A tryptophan on a strand, next to a helix bearing a phenylalanine, a tyrosine and an arginine, marks the binding site on this target, a CinA C-terminal domain-containing protein from Anaerolinea. The binder is a helical minibinder of 68 residues. Structures and outcomes alike are computed, not measured: each effect comes from comparing predicted interfaces.

Target sequence: MTKENEEILSLSREVGDLLRQHGWYLVTAESCTGGLVGNWITDIPGSSDYYLGGVIAYANEVKQALLGVSASSLAQFGAVSPEVAREMASGIRHLFSQKFPIEKLVGIGVTGVAGPGGGTPQKPVGLVWIAVEAPQVQRVERFLWQGDRRQNKAFSAYRALSLLKEELLAWEESTHGKR

Starting binder: MLSASEVDALSEDEQVQAVLDYMRENGLDLPEAEEFVRDNLDFLIMLMYFGSPSQVRKAYRKWRRARQ

The two are predicted to dock like this:
């Protein structure tokens, strides 16, 4: 295992520790990352305490059928858009809310163009939108990677986890009052 | 050197400095380096931990050409 794997494991462990501290569950909606976010989370022993699962919504029909991504958003903005990333994160939370309190669910949505093909001038290869949704917070971020296909997938999965960590830390400060 | 997650938690200015330090340590004393780093911050942080100095130089050349 490389130094890169140590960084990924360290971040994944930190995310897990924060999820336990808040009593929250993580659910993931992935497209271009192909399951890497879930894979890295589940590399941590005991991650079933806080990771419930996810959907790899690689086709638009899966985004619609399983995550409730609207047909109008897909038609108007395309799959690689802040709107669809938001809907994916919200959709995965609602999917699991049938069994778990939604106020304890944190969702990640990732959609993008990993390459080498599939880009356009408006949506170039390496464009990725990542959404993190918690009970009172939604954050959507745009990234433009210039790596190869495997790097773009990995950078996206890493940043999804690091954005989640940032939001978990910010939530901790808010819930502990005026600190 | 800080871990990737520690760099992610820094302010933007501190992140820019971390990338500039990385570039100097790797022989990448390039004209307009601070502007290049600010324009490409997220990608360069990923290259710092998961890429190579040659990829940074390649990104710089592409950035420089786009500005001419």
């Amino acid at each position: 295992m490389t130094k890169e794997n140590e960084e990924i494991l360290s971040l994944s462990r930190e995310v897990g520790d924060l999820l336990r501290q808040h009593g929250w569950y993580l659910v993931t909606a992935e497209s271009c990352t192909g399951g890497l976010v879930g894979n890295w989370i589940t590399d941590i022993p005991g991650s079933s305490d806080y990771y419930l699962g996810g959907v790899i919504a690689y086709a638009n029909e899966v985004k619609q059928a399983l995550l409730g991504v609207s047909a109008s958003s897909l038609a108007q903005f395309g799959a690689v858009s802040p709107e669809v990333a938001r809907e994916m994160a919200s959709g995965i939370r609602h999917l699991f809310s049938q069994k778990f309190p939604i106020e304890k669910l944190v969702g990640i949505g990732v959609t993008g163009v990993a390459g080498p093909g599939g880009g356009t001038p408006q949506k170039p290869v390496g464009l990725v939108w990542i959404a993190v949704e918690a009970p009172q917070v939604q954050r959507v971020e745009r990234f433009l990677w210039q790596g190869d296909r495997r790097q773009n997938k990995a950078f996206s999965a890493y940043r999804a986890l690091s954005l989640l960590k940032e939001e978990l830390l910010a939530w901790e400060e808010s819930t502990h009052g005026k600190r | 050197m800080l871990s990737a997650s520690e760099v992610d938690a820094l302010s933007e200015d501190e992140q820019v400095q971390a990338v500039l330090d990385y570039m100097r340590e790797n022989g990448l004393d390039l004209p307009e380096a601070e502007e290049f780093v600010r324009d490409n911050l997220d990608f360069l942080i990923m290259l710092m931990y998961f890429g190579s100095p040659s990829q940074v130089r390649k990104a710089y050349r592409k950035w420089r050409r786009a500005r001419q």

Each design makes swaps in the reference, meaning the best binder so far, and is compared with it.

## Design 1: Ala4 and Ser5

Q: In binder helix 1, Ala4 rests on target Tyr158 and hydrogen-bonds through its backbone to Glu7, while Ser5 bonds to target Glu14 and Tyr158. What do Ala4→His and Ser5→Thr do?

A: The design ranks worse. His4 bonds to Tyr158 and Thr5 to target Lys165, but the bonds to Glu7 and Glu14 disappear. Binder Asp8 also sits near target Glu166, so like-charge repulsion may add to the cost.

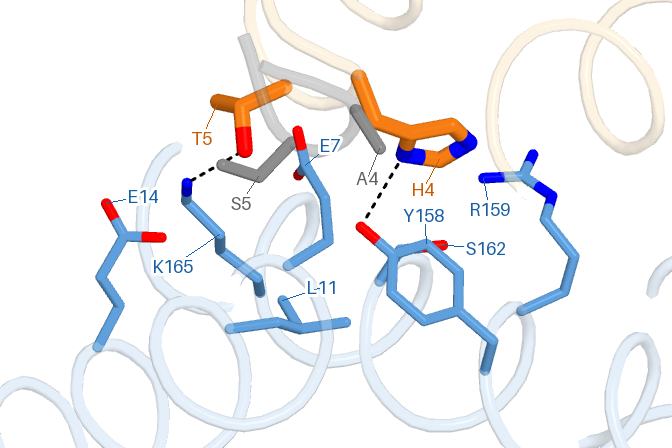
Ala4→His and Ser5→Thr near target Glu7, Glu14, Tyr158 and Lys165, with old side chains gray, new ones orange and target residues blue. These views use one predicted model apiece and draw its polar contacts as dashes; the text goes by what most predictions agree on, which may be fewer bonds.

## Design 2: Ser3 and Asp42

Q: The binder's loop residue Ser3 grazes target Glu7, and Asp42 in helix 3 lies against target Phe143 and Trp145. How do Ser3→Lys and Asp42→Met fare?

A: Predicted affinity is lower. Lys3 makes only glancing contact, while Met42 keeps both rings and reaches target Arg159. A small polar residue may suit this spot beside an arginine better, though either swap could be responsible.

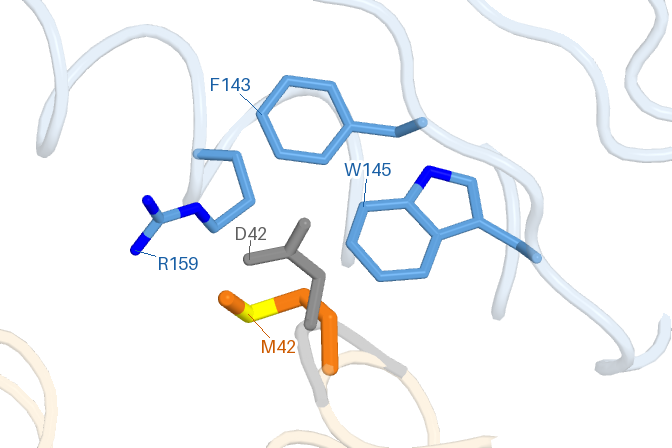
Asp42→Met with target Phe143, Trp145 and Arg159.

## Design 3: Phe50 and Lys62

Q: Phe50 in binder helix 3 nestles among target Glu4, Glu7, Ile8, Phe155 and Tyr158; Lys62 in helix 4 brushes target Gln146. What follows from Phe50→Met and Lys62→Val?

A: The predicted effect is negative. Met50 trades Glu7 for target Ala154, and Val62 stays peripheral. A flexible chain probably fits against the target's rings less well than a flat phenyl group.

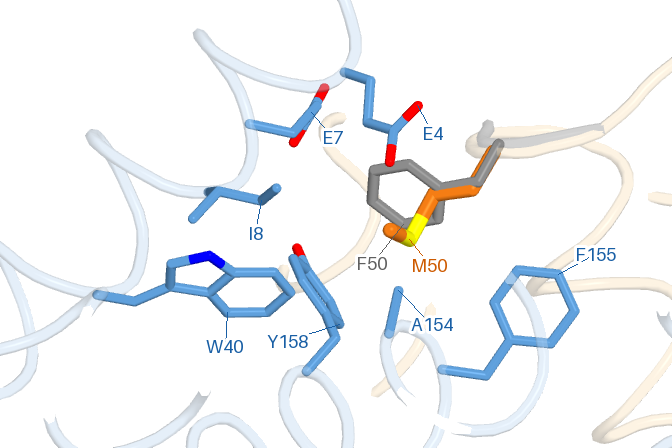
Phe50→Met among target Glu4, Ile8, Ala154, Phe155 and Tyr158.

## Design 4: Asp42 and Phe43

Q: Binder Asp42 touches target Phe143 and Trp145, and its neighbour Phe43 covers target Trp145, Gln146, Gly147 and Phe155. What happens with Asp42→Asn and Phe43→Tyr?

A: This design is predicted to bind more tightly and becomes the reference. Asn42 keeps the same partners. Tyr43 gives up Gly147 but hydrogen-bonds to the backbone of Gln146. Adding a hydroxyl while keeping the ring is a plausible source of the gain, although neither swap is tried alone.

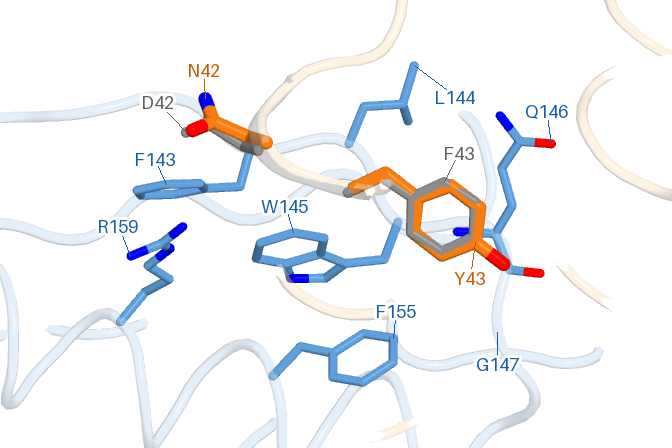
Phe43→Tyr and Asp42→Asn beside target Phe143, Trp145, Gln146 and Phe155.

## Design 5: Met46 and Lys62

Q: Met46 in binder helix 3 sits among target Trp145, Phe155, Tyr158 and Arg159, whereas Lys62 only skims target Gln146. What comes of Met46→Gly and Lys62→Val?

A: The design ranks far worse, with no reliable binding position predicted. Glycine is the likelier cause, since it removes the side chain from the middle of the aromatic patch and tends to destabilize helices.

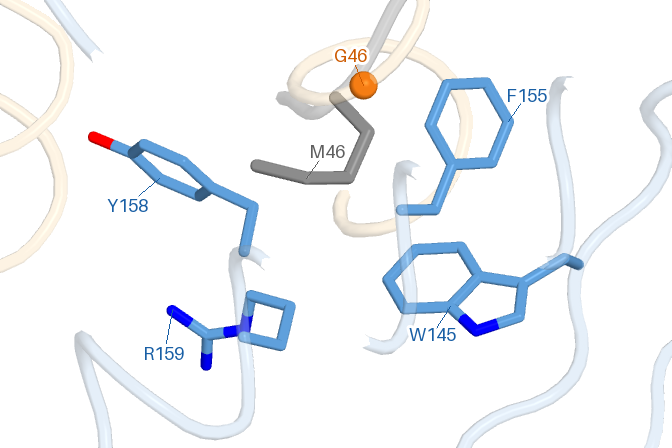
Met46→Gly with target Trp145, Phe155, Tyr158 and Arg159.

## Design 6: Met1 and Ala4

Q: Binder Met1 lightly touches target Lys3, and Ala4 now rests on target Glu7 and bonds to it through the backbone. How do Met1→Gln and Ala4→Pro compare?

A: The pair is predicted to impair binding. Gln1 finds no lasting partner. Pro4 still touches Glu7 but loses the hydrogen bond, probably because proline has no backbone NH to donate. Binder Asp8 again approaches target Glu166.

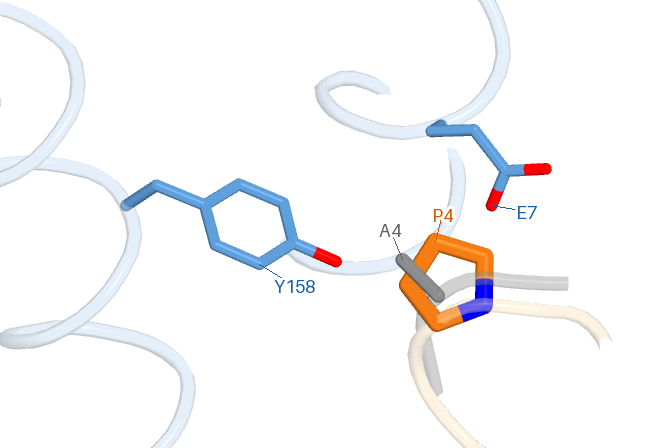
Ala4→Pro beside target Glu7 and Tyr158.

## Design 7: Tyr43 and Leu47

Q: Binder Tyr43 lies on target Trp145 and Phe155 and bonds to the Gln146 backbone; Leu47, a turn along the helix, just reaches Phe155. What do Tyr43→Thr and Leu47→Val bring?

A: Predicted affinity is much lower, and the binder has no dependable placement. Threonine likely cannot replace the ring or carry its hydroxyl as far. Both new residues also branch at the beta carbon, which helices tolerate poorly.

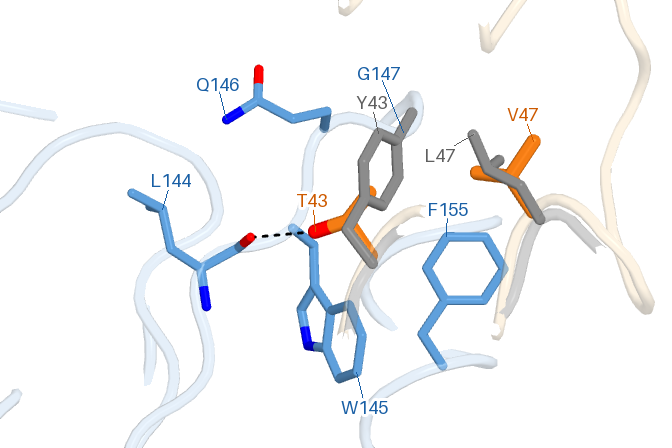
Tyr43→Thr and Leu47→Val near target Trp145, Gln146 and Phe155.

## Design 8: Asn40 and Lys62

Q: Asn40 in binder helix 3 and Lys62 in helix 4 both graze target Gln146. What is the effect of Asn40→Tyr and Lys62→Met?

A: It is negative in the prediction. Both new side chains settle against Gln146, and binder Ser5, Asp8 and Tyr43 gain contacts, but binder Gln55 loses its hydrogen bond to target Gln151. That bond may be worth more than the added packing.

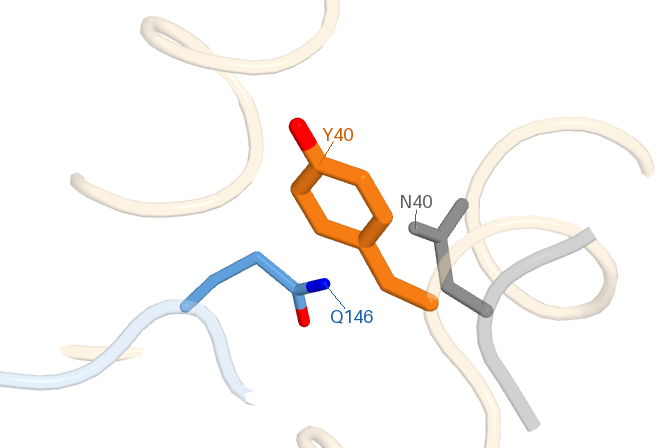
Asn40→Tyr next to target Gln146.

## Design 9: Ala4 and Met46

Q: Binder Ala4 holds target Glu7, and Met46 contacts target Trp145, Phe155, Tyr158 and Arg159. Where do Ala4→Ser and Met46→Ile lead?

A: The design is predicted to bind far more weakly, and its docking is uncertain. Serine can still offer a backbone bond, so suspicion falls on isoleucine, which is hydrophobic like methionine but shorter and branched.

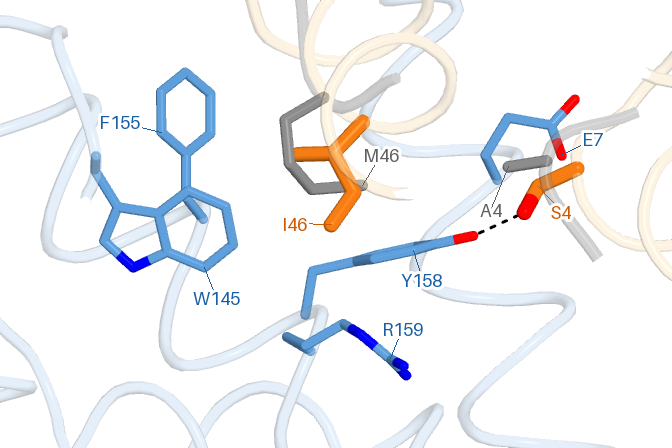
Met46→Ile and Ala4→Ser with target Glu7, Trp145, Phe155 and Tyr158.

## Design 10: Tyr43 and Leu47

Q: Binder Tyr43 pairs ring packing with a bond to the target's Gln146 backbone, and Leu47 sits at the edge of target Phe155. What about Tyr43→Phe and Leu47→Glu?

A: The predicted effect is strongly negative. Phe43 keeps the packing without the bond. Glu47 bonds to target Gln151 and presses on Phe155, which binder Phe50 no longer touches. Since the starting binder also has Phe43, a charge intruding among the rings may explain much of the loss.

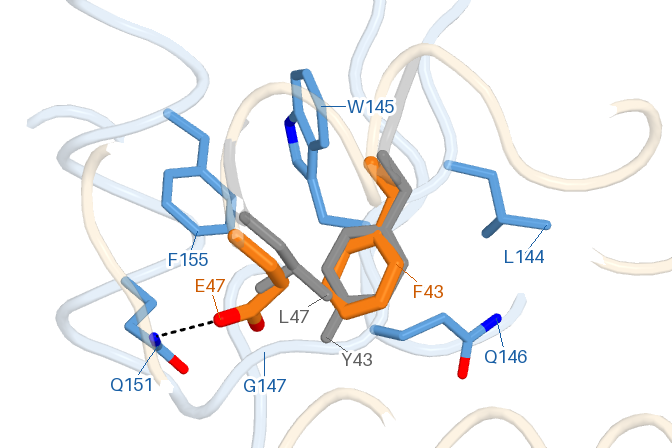
Tyr43→Phe and Leu47→Glu near target Gln146, Gln151 and Phe155.

## Design 11: Tyr49 and Phe50

Q: In binder helix 3, Tyr49 skims target Glu4 and Glu7, while Phe50 packs against both and against target Phe155 and Tyr158. How do Tyr49→Phe and Phe50→Arg rank?

A: They rank far worse, yielding no trustworthy arrangement of the complex. Despite the nearby glutamates, arginine probably puts charge where the target's rings favor a nonpolar partner. The lost hydroxyl at 49 may also matter.

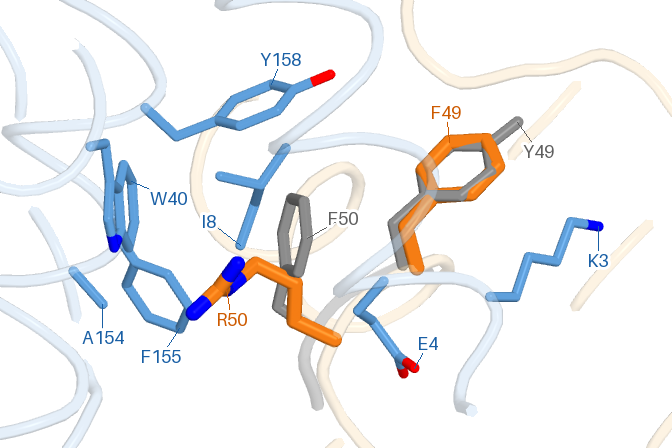
Phe50→Arg and Tyr49→Phe near target Glu4, Ile8, Phe155 and Tyr158.

## Design 12: Asn42 and Met46

Q: Binder Asn42 leans on target Phe143 and Trp145, and Met46 spans target Trp145, Phe155, Tyr158 and Arg159. What results from Asn42→Phe and Met46→Val?

A: The swaps are predicted to impair binding severely, and no convincing complex emerges. Valine is probably too short to bridge the rings, while phenylalanine may crowd position 42.

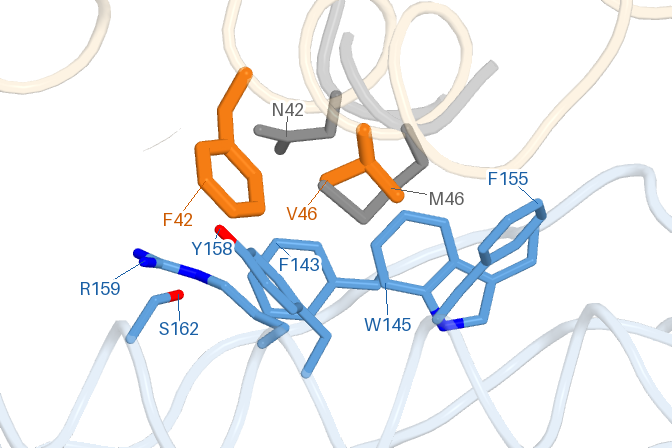
Met46→Val and Asn42→Phe with target Phe143, Trp145, Phe155 and Arg159.

## Design 13: Met46 and Phe50

Q: Binder Met46 and Phe50, one helical turn apart, share target Phe155 and Tyr158. What happens with Met46→Leu and Phe50→Leu?

A: Predicted affinity falls sharply, and the binder's position is again uncertain. Leucine is hydrophobic and suits helices, so shape seems to be the issue: it has neither methionine's slender reach nor phenylalanine's flat face. The blame cannot be divided between the swaps.

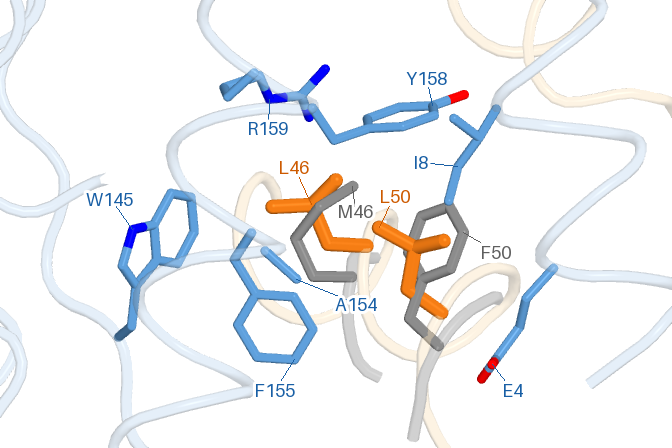
Phe50→Leu and Met46→Leu among target Ile8, Trp145, Phe155 and Tyr158.

## Design 14: Ala4 and Lys62

Q: Binder Ala4 touches and bonds to target Glu7, and Lys62 makes passing contact with target Gln146. What do Ala4→Leu and Lys62→Asn change?

A: Predicted affinity is higher, and both swaps enter the reference. Leu4 keeps the backbone bond to Glu7 and extends to target Tyr158, while Asn62 hydrogen-bonds to Gln146. Either could help, one by covering a ring and the other by pairing amide with amide.

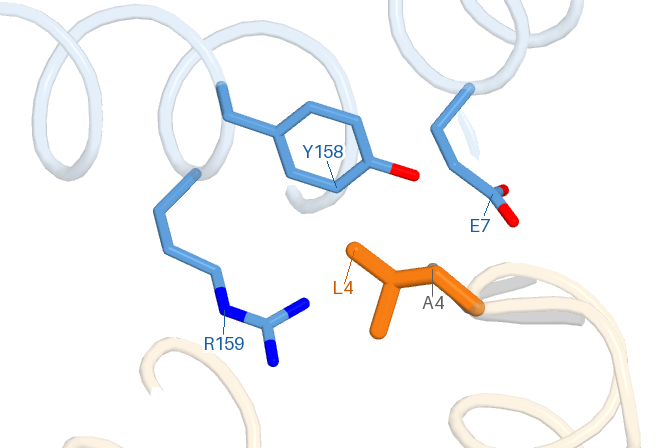
Ala4→Leu beside target Glu7, Tyr158 and Arg159.

## Design 15: Phe50 and Ala59

Q: Binder Phe50 now contacts target Glu4, Ile8, Phe155 and Tyr158, with a backbone bond to Gln151. Ala59 in helix 4 brushes target Gln146. How do Phe50→Tyr and Ala59→Thr perform?

A: The design ranks far worse. Tyr50 retains Glu4, Phe155 and the backbone bond but loses Ile8 and Tyr158; Thr59 remains marginal. The hydroxyl probably fits poorly in this largely nonpolar pocket and displaces the ring.

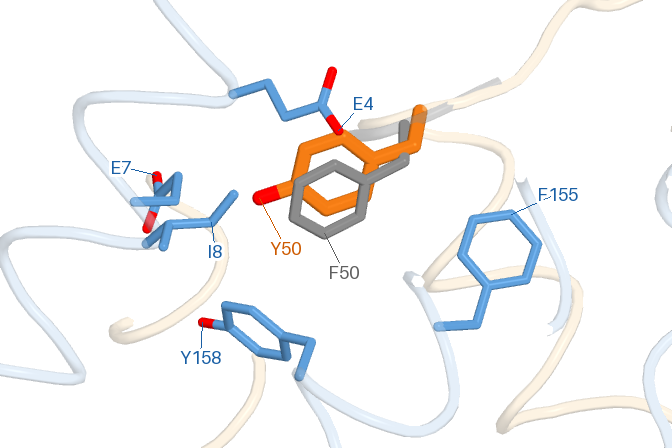
Phe50→Tyr with target Glu4, Ile8, Phe155 and Tyr158.

## Design 16: Tyr43 and Ile45

Q: Binder Tyr43 covers target Trp145 and Phe155 and now bonds to the backbone of Gln146 and Gly147. Nearby Ile45 grazes target Arg159. What follows from Tyr43→Glu and Ile45→Val?

A: Binding is predicted to be much weaker. Glu43 touches Trp145 and bonds to the backbone of target Leu144, but leaves Gln146, Gly147 and Phe155. Val45 changes little. Binder Leu47 moves against Phe155, and Phe50 loses target Ile8. A hydrogen bond apparently cannot make up for the missing ring.

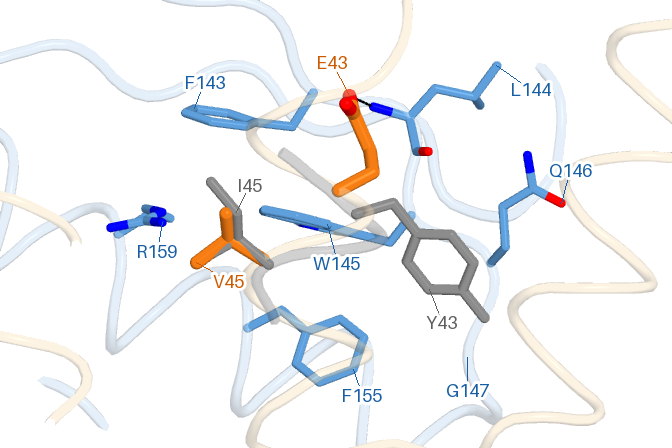
Tyr43→Glu and Ile45→Val near target Leu144, Trp145, Phe155 and Arg159.

## Design 17: Asp8 and Asn42

Q: Asp8 in binder helix 1 forms a salt bridge with target Arg159, and Asn42 rests on target Phe143 and Trp145. What do Asp8→Leu and Asn42→Asp do?

A: They are predicted to improve binding, and both are kept. Leu8 packs against target Tyr158 and Arg159, while Asp42 keeps its ring contacts and takes over the salt bridge. The swaps seem complementary, as the arginine retains an acidic partner and gains nonpolar cover. The return to Asp42 also hints that Tyr43 drove the gain in design 4.

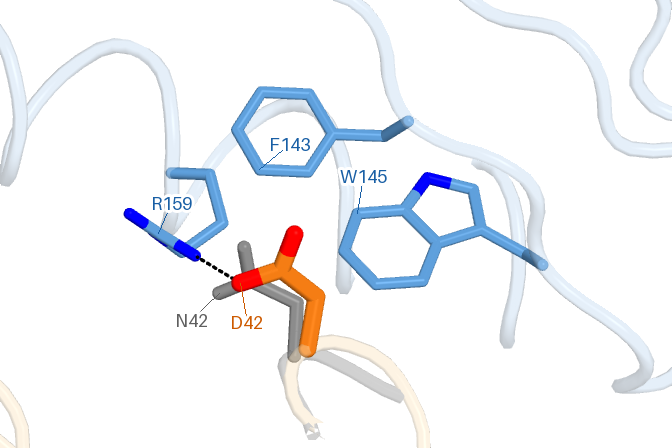
Asn42→Asp with target Phe143, Trp145 and Arg159.

## What the target wants

Design 17 is the best overall. It ranks far better than the start, has a confidently predicted interface, and carries Ala4→Leu, Asp8→Leu, Phe43→Tyr and Lys62→Asn.

Final binder: MLSLSEVLALSEDEQVQAVLDYMRENGLDLPEAEEFVRDNLDYLIMLMYFGSPSQVRKAYRNWRRARQ

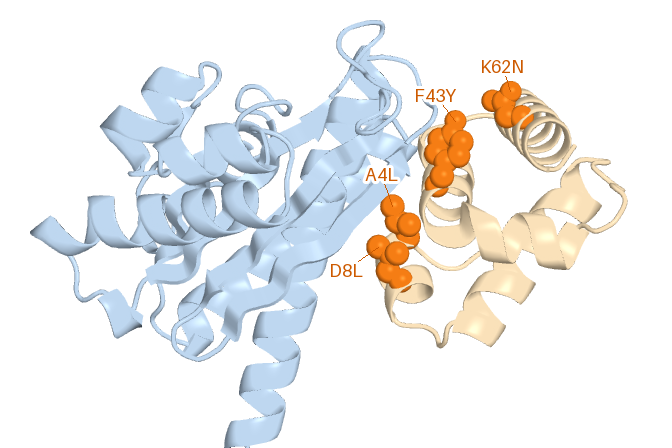
The final complex, with the target pale blue, the binder pale orange and side chains that differ from the start as orange spheres.

The predictions favor a core of binder Tyr43, Met46 and Phe50 on the target's Trp145, Phe155 and Tyr158. Position 43 wants a ring with a hydroxyl that reaches the target's Gln146 backbone, position 46 a long, unbranched nonpolar chain, and position 50 a plain phenyl ring. Because swaps come in pairs, these individual preferences are inferences.

Around the core, the predictions favor leucines at binder positions 4 and 8 against target Tyr158, and Asp42 facing target Arg159. Polar residues suit the rim: binder Ser5 bonds to target Glu14 and Lys165, Asn40 and Asn62 to Gln146, and Gln55 to Gln151.

The binder changes to avoid, going by the predictions, are shortening or branching at 46, losing the ring at 43 or 50, adding a hydroxyl at 50, and placing charge at 43, 47 or 50. Bulky residues at 42 and proline at 4 also appear only in designs that rank worse.